Student: The target is a bacterial toxin 50 domain-containing protein from Staphylococcus.

Target sequence: MKGKQTPSYTLLKNDELNKMLNQKFGTGRLIIENERKWKNKEIINFGQIIGKYYIDGKFIETKWGTVHYSKTGSHIIPNGKEGK

Starting nanobody, numbered sequentially: EVQLVESGGGLVQPGGSLRLSCAASGVSPNVLVSGWFRQAPGKGREFVATHIRRGGLSRTNYADSVKGRFTISRDNAGNSVYLQMNSLRAEDTAVYYCLFADPPEDPDSDEYDYWGQGTQVTVSS

In silico complex, binder last:
């Protein structure tokens, strides 16, 4: 779920996001809770600026994003290095 | 009903090889994630390798400790996953578990990670 004031945002259109996801899915780290439950997320270094994330009152460009997998579609939430 | 059957573990000397197999039944062939995790005595379960299938594409990833020695593969039907383990070391001794996981239709659901019961790999001289 994205909040109305999500601090991160992507700079890419849906077509570009799908292209980058096709290029990079499976290359990152799967988020596993309690060593048993995959949380449907993968943290990826996309190797190019994909968006900005908010920290300390500023939006900062980032190459990192968390992929949220779902049956109806996947999306990318930009974040700090290694998902921070 | 979903069933995962692991096989191929055993006792092997350092430098040896083993091939683990995990056959899944009752799982969709389009399941997104398959992989291998392991648990050594007294430790938590750790990531070994994944195979992710999405949109006709697939990719693999490995823990740093096994890169270049282990190879994950998944059959074309998608119901079996394998781990070829070469150049085995004592620190690879663990119970190895296969995983099949998919995002649920309800994004708030906790359904559907499937784990095998494990197969023992022991590397000892």
């Amino acid at each position: 779920m994205k909040g109305k004031q999500t601090p991160s945002y992507t700079l890419l259109k849906n077509d570009e996001l799908n292209k980058m996801l096709n290029q990079k899915f499976g290359t990152g780290r799967l988020i596993i809770e309690n060593e048993r439950k995959w949380k449907n997320k993968e943290i990826i270094n996309f190797g190019q600026i994909i968006g900005k994330y908010y920290i300390d009152g500023k939006f900062i460009e980032t190459k990192w994003g968390t992929v949220h997998y779902s049956k109806t579609g996947s999306h990318i939430i930009p974040n700090g290095k290694e998902g921070k | 009903e979903v069933q995962l059957v692991e096989s191929g573990g055993g006792l092997v000397q350092p430098g040896g090889s083993l091939r683990l197999s995990c056959a899944a039944s009752g799982v969709s062939p389009n399941v997104l994630v398959s992989g291998w995790f392991r648990q050594a005595p007294g430790k938590g379960r750790e990531f070994v390798a994944t195979h992710i299938r999405r949109g006709g594409l697939s990719r693999t990833n490995y823990a740093d400790s096994v890169k270049g020695r282990f190879t994950i593969s998944r059959d074309n039907a998608g119901n079996s996953v394998y781990l070829q383990m070469n150049s085995l070391r004592a620190e690879d001794t663990a119970v190895y578990y296969c995983l099949f996981a998919d995002p649920p239709e309800d994004p708030d659901s906790d359904e559907y990670d499937y784990w095998g019961q494990g197969t023992q790999v022991t590397v000892s001289s």

Tutor: Every structure and effect here comes from computer prediction, with nothing measured in a lab.

Student: The first candidate mutates the binder's CDR3, Pro103 to Arg and Asp110 to Val. What happens?

Tutor: The pair is expected to hurt badly, and no reliable binding pose emerges. Pro103 originally rests against target Trp38, Asn40, Tyr69 and Ser70, while Asp110 only grazes target Lys37 and Lys39. A long, charged arginine may fit the proline's site poorly, but either mutation could be responsible.

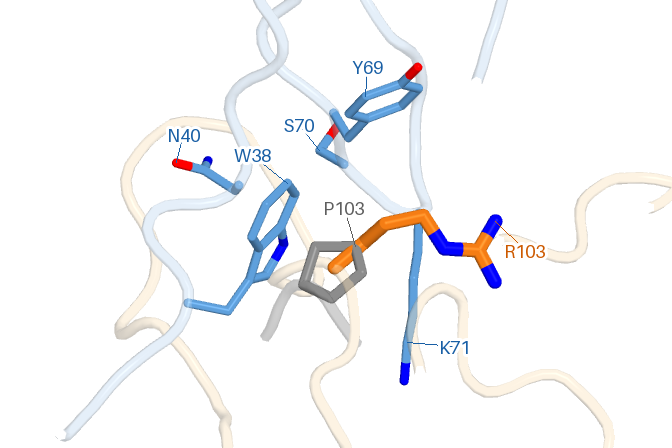
Pro103 to Arg near target Trp38, Asn40, Tyr69, Ser70 and Lys71, with the old side chain gray, the new orange and the target blue. In every panel, a dashed line is a polar contact in that particular model; the text follows the consensus of the predictions, so the two can differ.

Student: What about Pro103 to Thr alone?

Tutor: That is expected to hurt. Threonine touches target Ser70 and Lys71 but gives up Trp38, Asn40 and Tyr69. Binder Pro104 gains contacts, yet binder Asp102 loses its salt bridge to Lys71. Proline's rigid ring probably both suits the aromatic surface and positions the loop.

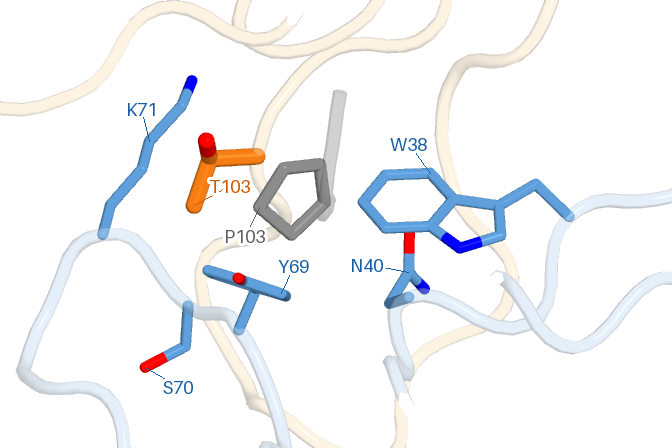
Pro103 to Thr, with target Trp38, Asn40, Tyr69, Ser70 and Lys71.

Student: And Ile52 to Val in CDR2, with Asp113 to Asn in CDR3?

Tutor: Together they are expected to help, so this becomes the parent sequence. Valine keeps target Phe25 and Gly26 but falls short of Leu30. Asparagine loses the salt bridge to target Lys37 while still lying against Lys37 and Trp38 and hydrogen bonding to Trp38's backbone. These losses don't explain the gain, and neither mutation can be credited separately.

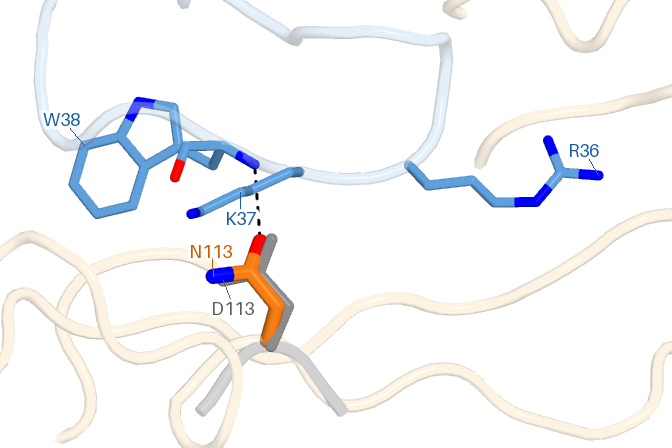
Asp113 to Asn, with target Arg36, Lys37 and Trp38.

Student: Does the same swap work nearby, Asp102 to Asn?

Tutor: Here it is expected to hurt. The aspartate forms a salt bridge with target Lys71, whereas neutral asparagine merely brushes target Trp38 and Asn40. Leaving that lysine without an acidic partner is the likely cost.

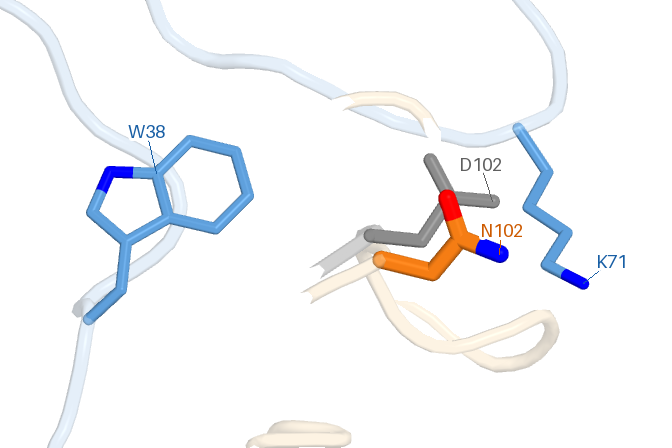
Asp102 to Asn, with target Trp38 and Lys71.

Student: How about Arg59 to Asp in CDR2, plus Asn113 to Ser?

Tutor: This candidate is expected to hurt severely. Arginine hydrogen bonds to the backbone of target Asn22 and Gln23 and lies along Gln23, Phe25 and Gly26. Aspartate hardly reaches that stretch, and cannot donate such bonds. Serine keeps target Trp38 and bonds to Asn40, but drops Lys37. The whole pose shifts, pulling binder Leu32 off target Tyr69 and binder Val33 off Trp38, so blame is hard to assign.

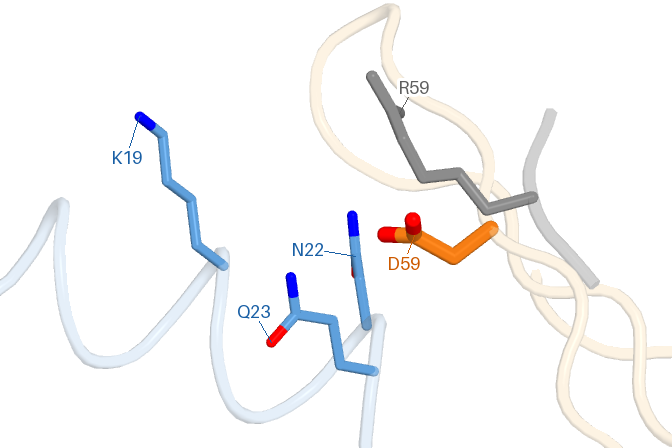
Arg59 to Asp near target Lys19, Asn22 and Gln23, with the old binder laid onto the new pose.

Student: And Arg59 to Asn by itself?

Tutor: It is expected to help, and the parent sequence now takes Asn59. The amide hydrogen bonds to the backbone of target Gln23 and Phe25 and nestles against Phe25, Gly26 and Thr27. Binder Leu57 also gains contact with target Asn22. A compact hydrogen bond donor seems to fit this exposed backbone better than a long, flexible one.

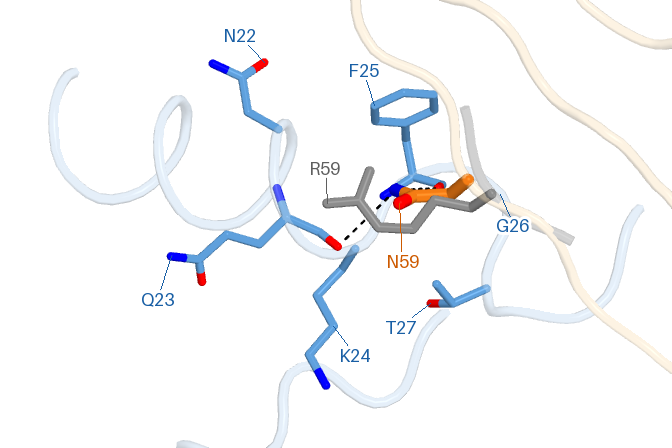
Arg59 to Asn, with target Asn22 through Thr27.

Student: What does Ala101 to Lys do in CDR3?

Tutor: Lysine is expected to hurt. Both side chains touch target Trp38, but binder Val33 and Thr50 now lose target Leu30, and binder Arg45 stops packing against target Glu35. A new hydrogen bond from binder Arg54 to target Asn18 evidently doesn't compensate. The extra bulk and charge may unsettle the surrounding fit.

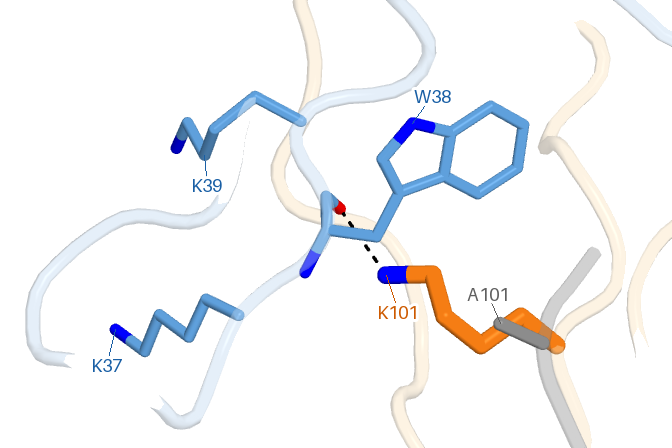
Ala101 to Lys, with target Lys37, Trp38 and Lys39.

Student: Next is Pro104 to Gly.

Tutor: No real change is expected, so the parent sequence stays. This proline only skims target Asn40 and Lys71. Glycine's backbone hydrogen bonds to Asn40, and binder Pro107 reaches target Lys39, but binder Asn113 loses Lys37 and binder Asp108 approaches the like-charged target Glu33. Gains and losses may cancel.

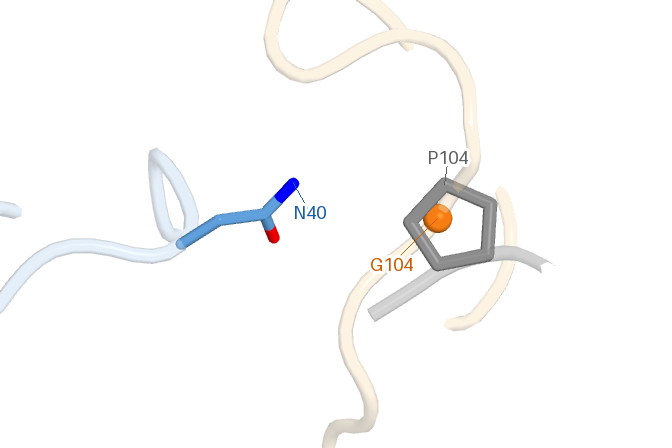
Pro104 to Gly, with target Asn40.

Student: What if Asn59 goes back to Arg, with Glu105 to Ile in CDR3?

Tutor: The combination is expected to hurt. Arginine bonds to the backbone of target Asn22, Gln23 and Phe25, but misses Thr27, and binder Leu57 loses Asn22. Isoleucine leans on target Lys71, which glutamate scarcely touches. The earlier comparison at position 59 makes arginine the suspect.

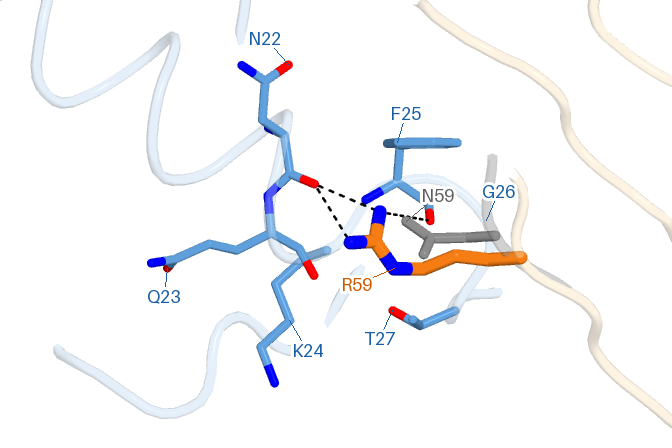
Asn59 to Arg, with target Asn22 through Thr27.

Student: Then Glu105 to Ile alone?

Tutor: Its expected effect is about nil. Isoleucine again meets target Lys71, with no apparent benefit. That supports arginine as the cause of the previous setback.

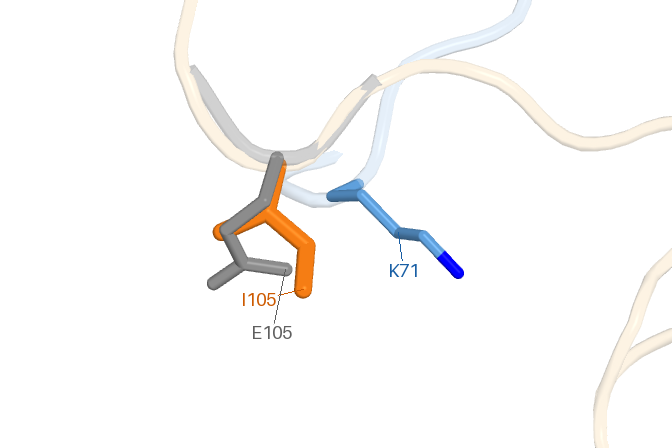
Glu105 to Ile, with target Lys71.

Student: How do Leu32 to Phe in CDR1 and Pro104 to Leu fare?

Tutor: They are expected neither to help nor to hurt. Phenylalanine covers target Trp38 and Tyr69, as Leu32 does. Leu104 touches target Lys37 and bonds through its backbone to Asn40, and binder Pro107 gains contacts. However, binder Thr50, Ala101 and Asn113 lose target Leu30, Trp38 and Lys37 respectively, so this looks like a trade. Neither mutation is kept.

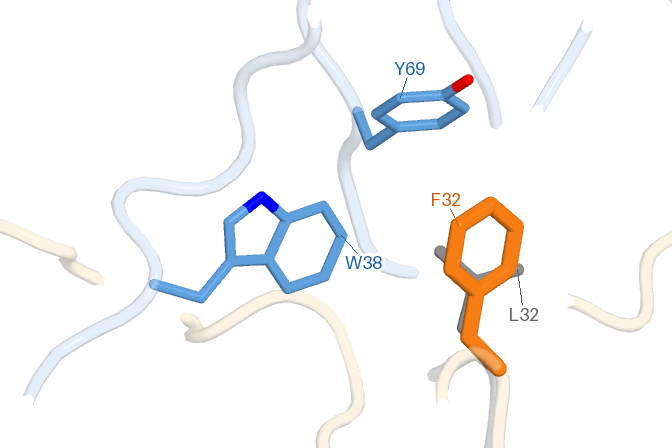
Leu32 to Phe, with target Trp38 and Tyr69.

Student: And Asn59 to Ile with Glu105 to Gln?

Tutor: These are expected to hurt a great deal. Isoleucine still touches target Phe25 and Thr27, but its hydrocarbon side chain cannot make asparagine's hydrogen bonds, plausibly leaving target backbone covered without a partner. Binder Thr50 also loses target Leu30, while glutamine settles against target Lys71.

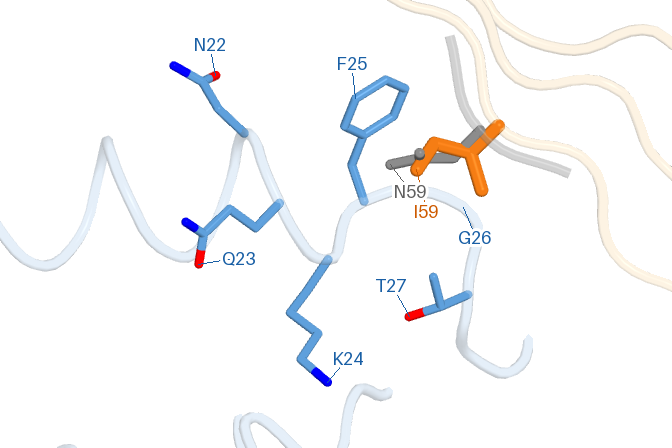
Asn59 to Ile, with target Asn22 through Thr27.

Student: What about Ser58 to Asn, in CDR2?

Tutor: It is expected to make little difference. Either residue only grazes target Phe25, which suggests this position lies at the rim of the interface.

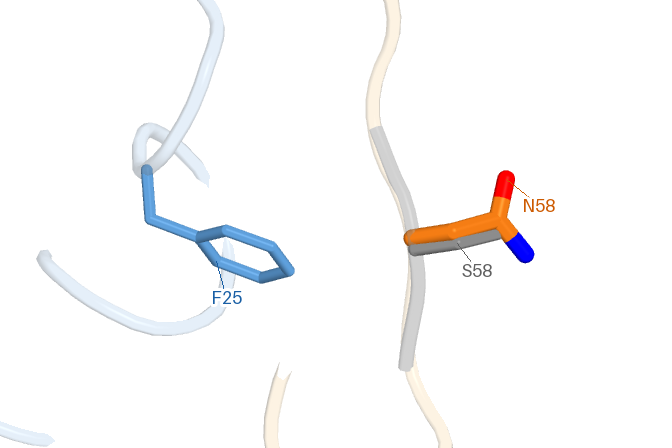
Ser58 to Asn, with target Phe25.

Student: And Glu105 to Gln on its own?

Tutor: Essentially no effect is expected, although glutamine rests on target Lys71. The large loss when it accompanies Ile59 therefore probably comes from that isoleucine.

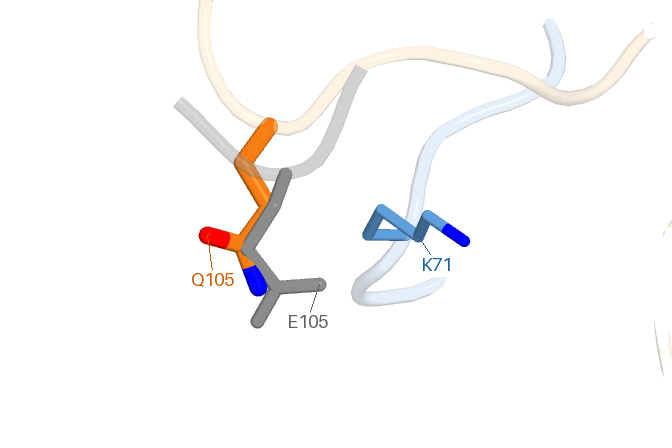
Glu105 to Gln, with target Lys71.

Student: The next candidate has Arg54 to Phe in CDR2 and Asp102 to Leu.

Tutor: Overall it is expected to match the parent sequence, which stays. Phenylalanine gives up the hydrogen bond to target Asn22, keeps Leu21 and Phe25, and adds Tyr69, Gly73 and Ser74. Leucine loses the salt bridge to target Lys71, but binder Glu105 takes it over. That substitute partner, or the wider aromatic contact, may explain why losing Asp102 is tolerated here.

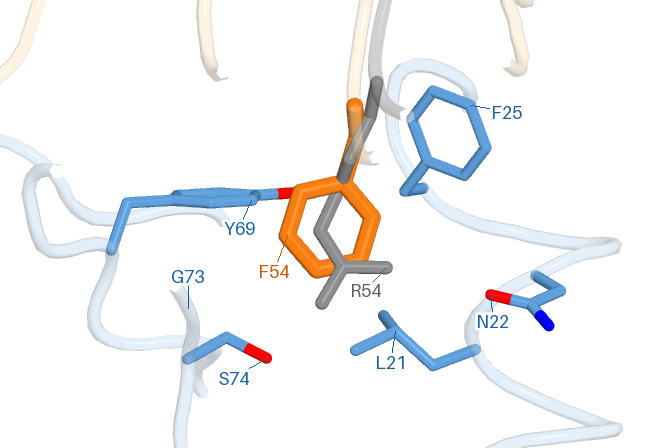
Arg54 to Phe, with target Leu21, Asn22, Phe25, Tyr69, Gly73 and Ser74.

Student: How about Val52 to Leu with Pro104 to Tyr?

Tutor: This pair is expected to help, and both mutations enter the parent sequence. Leucine keeps target Phe25 and Gly26 and reaches Leu30, though binder Val33 and Thr50 lose that residue. Tyrosine spreads over target Lys37, Trp38 and Asn40, hydrogen bonding to Trp38's backbone and, through its own backbone, to Asn40. Binder Tyr112 also bonds to target Lys71. Fuller packing at either site could account for the gain.

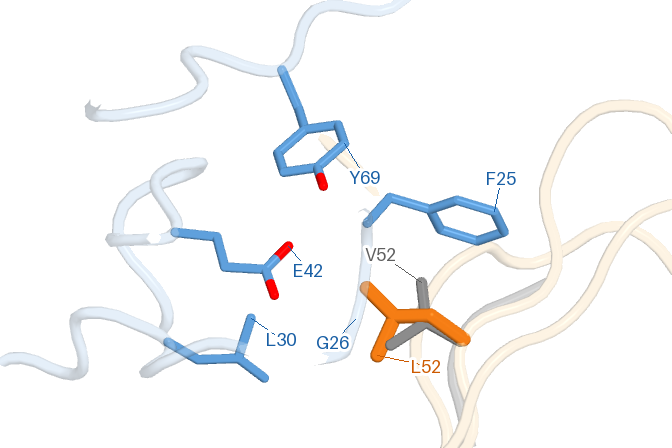
Val52 to Leu, with target Phe25, Gly26, Leu30, Glu42 and Tyr69.

Student: What do Pro29 to Ser and Ser34 to Met do in CDR1?

Tutor: Things are expected to stay much the same. Neither position makes lasting contact with the target, before or after, so the parent sequence is retained.

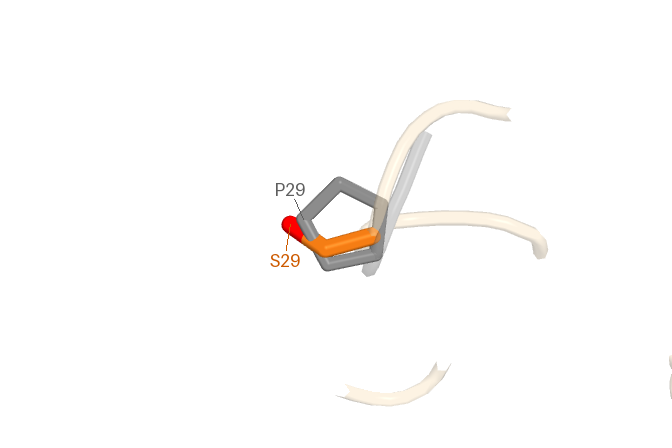
Pro29 to Ser, with no target residue close enough to draw.

Student: And Pro29 to Ser with Tyr104 to Gly?

Tutor: No appreciable change is expected, and neither is adopted. Position 29 stays clear of the target. Glycine sheds the tyrosine's side-chain contacts but keeps the backbone bond to target Asn40. Meanwhile binder Pro103 touches Asn40, and binder Asp108 forms a salt bridge with target Lys39. The ring thus seems dispensable, perhaps because the loop compensates. That hints at a role for Leu52 in the earlier gain without isolating it.

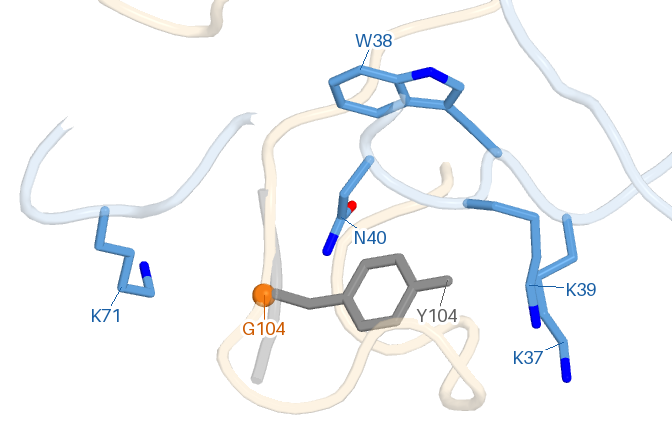
Tyr104 to Gly, with target Lys37, Trp38, Lys39, Asn40 and Lys71.

Student: Which design comes out best?

Tutor: The one carrying Ile52 to Leu, Arg59 to Asn, Pro104 to Tyr and Asp113 to Asn. It is predicted to be far better than the start, with a confidently modelled interface.

Final sequence: EVQLVESGGGLVQPGGSLRLSCAASGVSPNVLVSGWFRQAPGKGREFVATHLRRGGLSNTNYADSVKGRFTISRDNAGNSVYLQMNSLRAEDTAVYYCLFADPYEDPDSDEYNYWGQGTQVTVSS

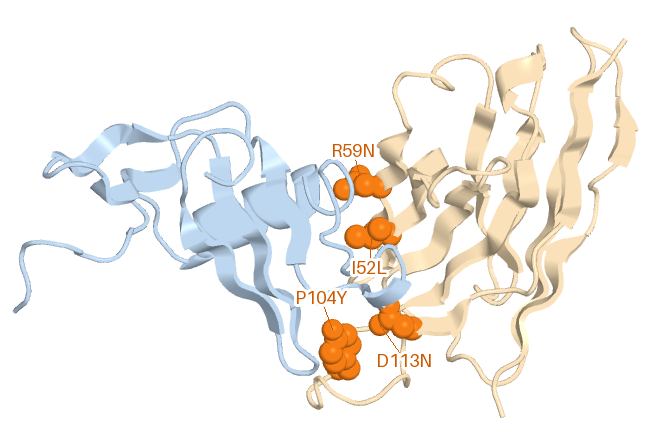
The final complex, with the target pale blue, the binder pale orange and side chains that differ from the start as orange spheres.

Student: So what does this target want from a binder?

Tutor: The predictions favor covering two patches. Around target Phe25, they favor a small, neutral hydrogen bond donor at binder position 59, with asparagine the best tried. Binder Leu52, Arg54 and Leu57 pack around Phe25, while framework Asn61 bonds to the backbone of target Thr27 and Gly28.

Around target Trp38 and Tyr69, they favor proline at binder position 103, a hydrophobic residue at 32 and a small one at 101. Binder Asn113, Trp115 and Arg45 hydrogen bond to the target backbone between Glu35 and Trp38. Target Lys71 seems to want a polar partner, whether Asp102, Glu105 or, in the final model, Tyr112. Binder positions 29, 34, 58, 104 and 105 look tolerant.

The predictions argue against arginine or isoleucine at 59, lysine at 101, replacing Pro103, and leaving Lys71 unpartnered. Aspartate at 59 is also suspect, though it appears only alongside another mutation.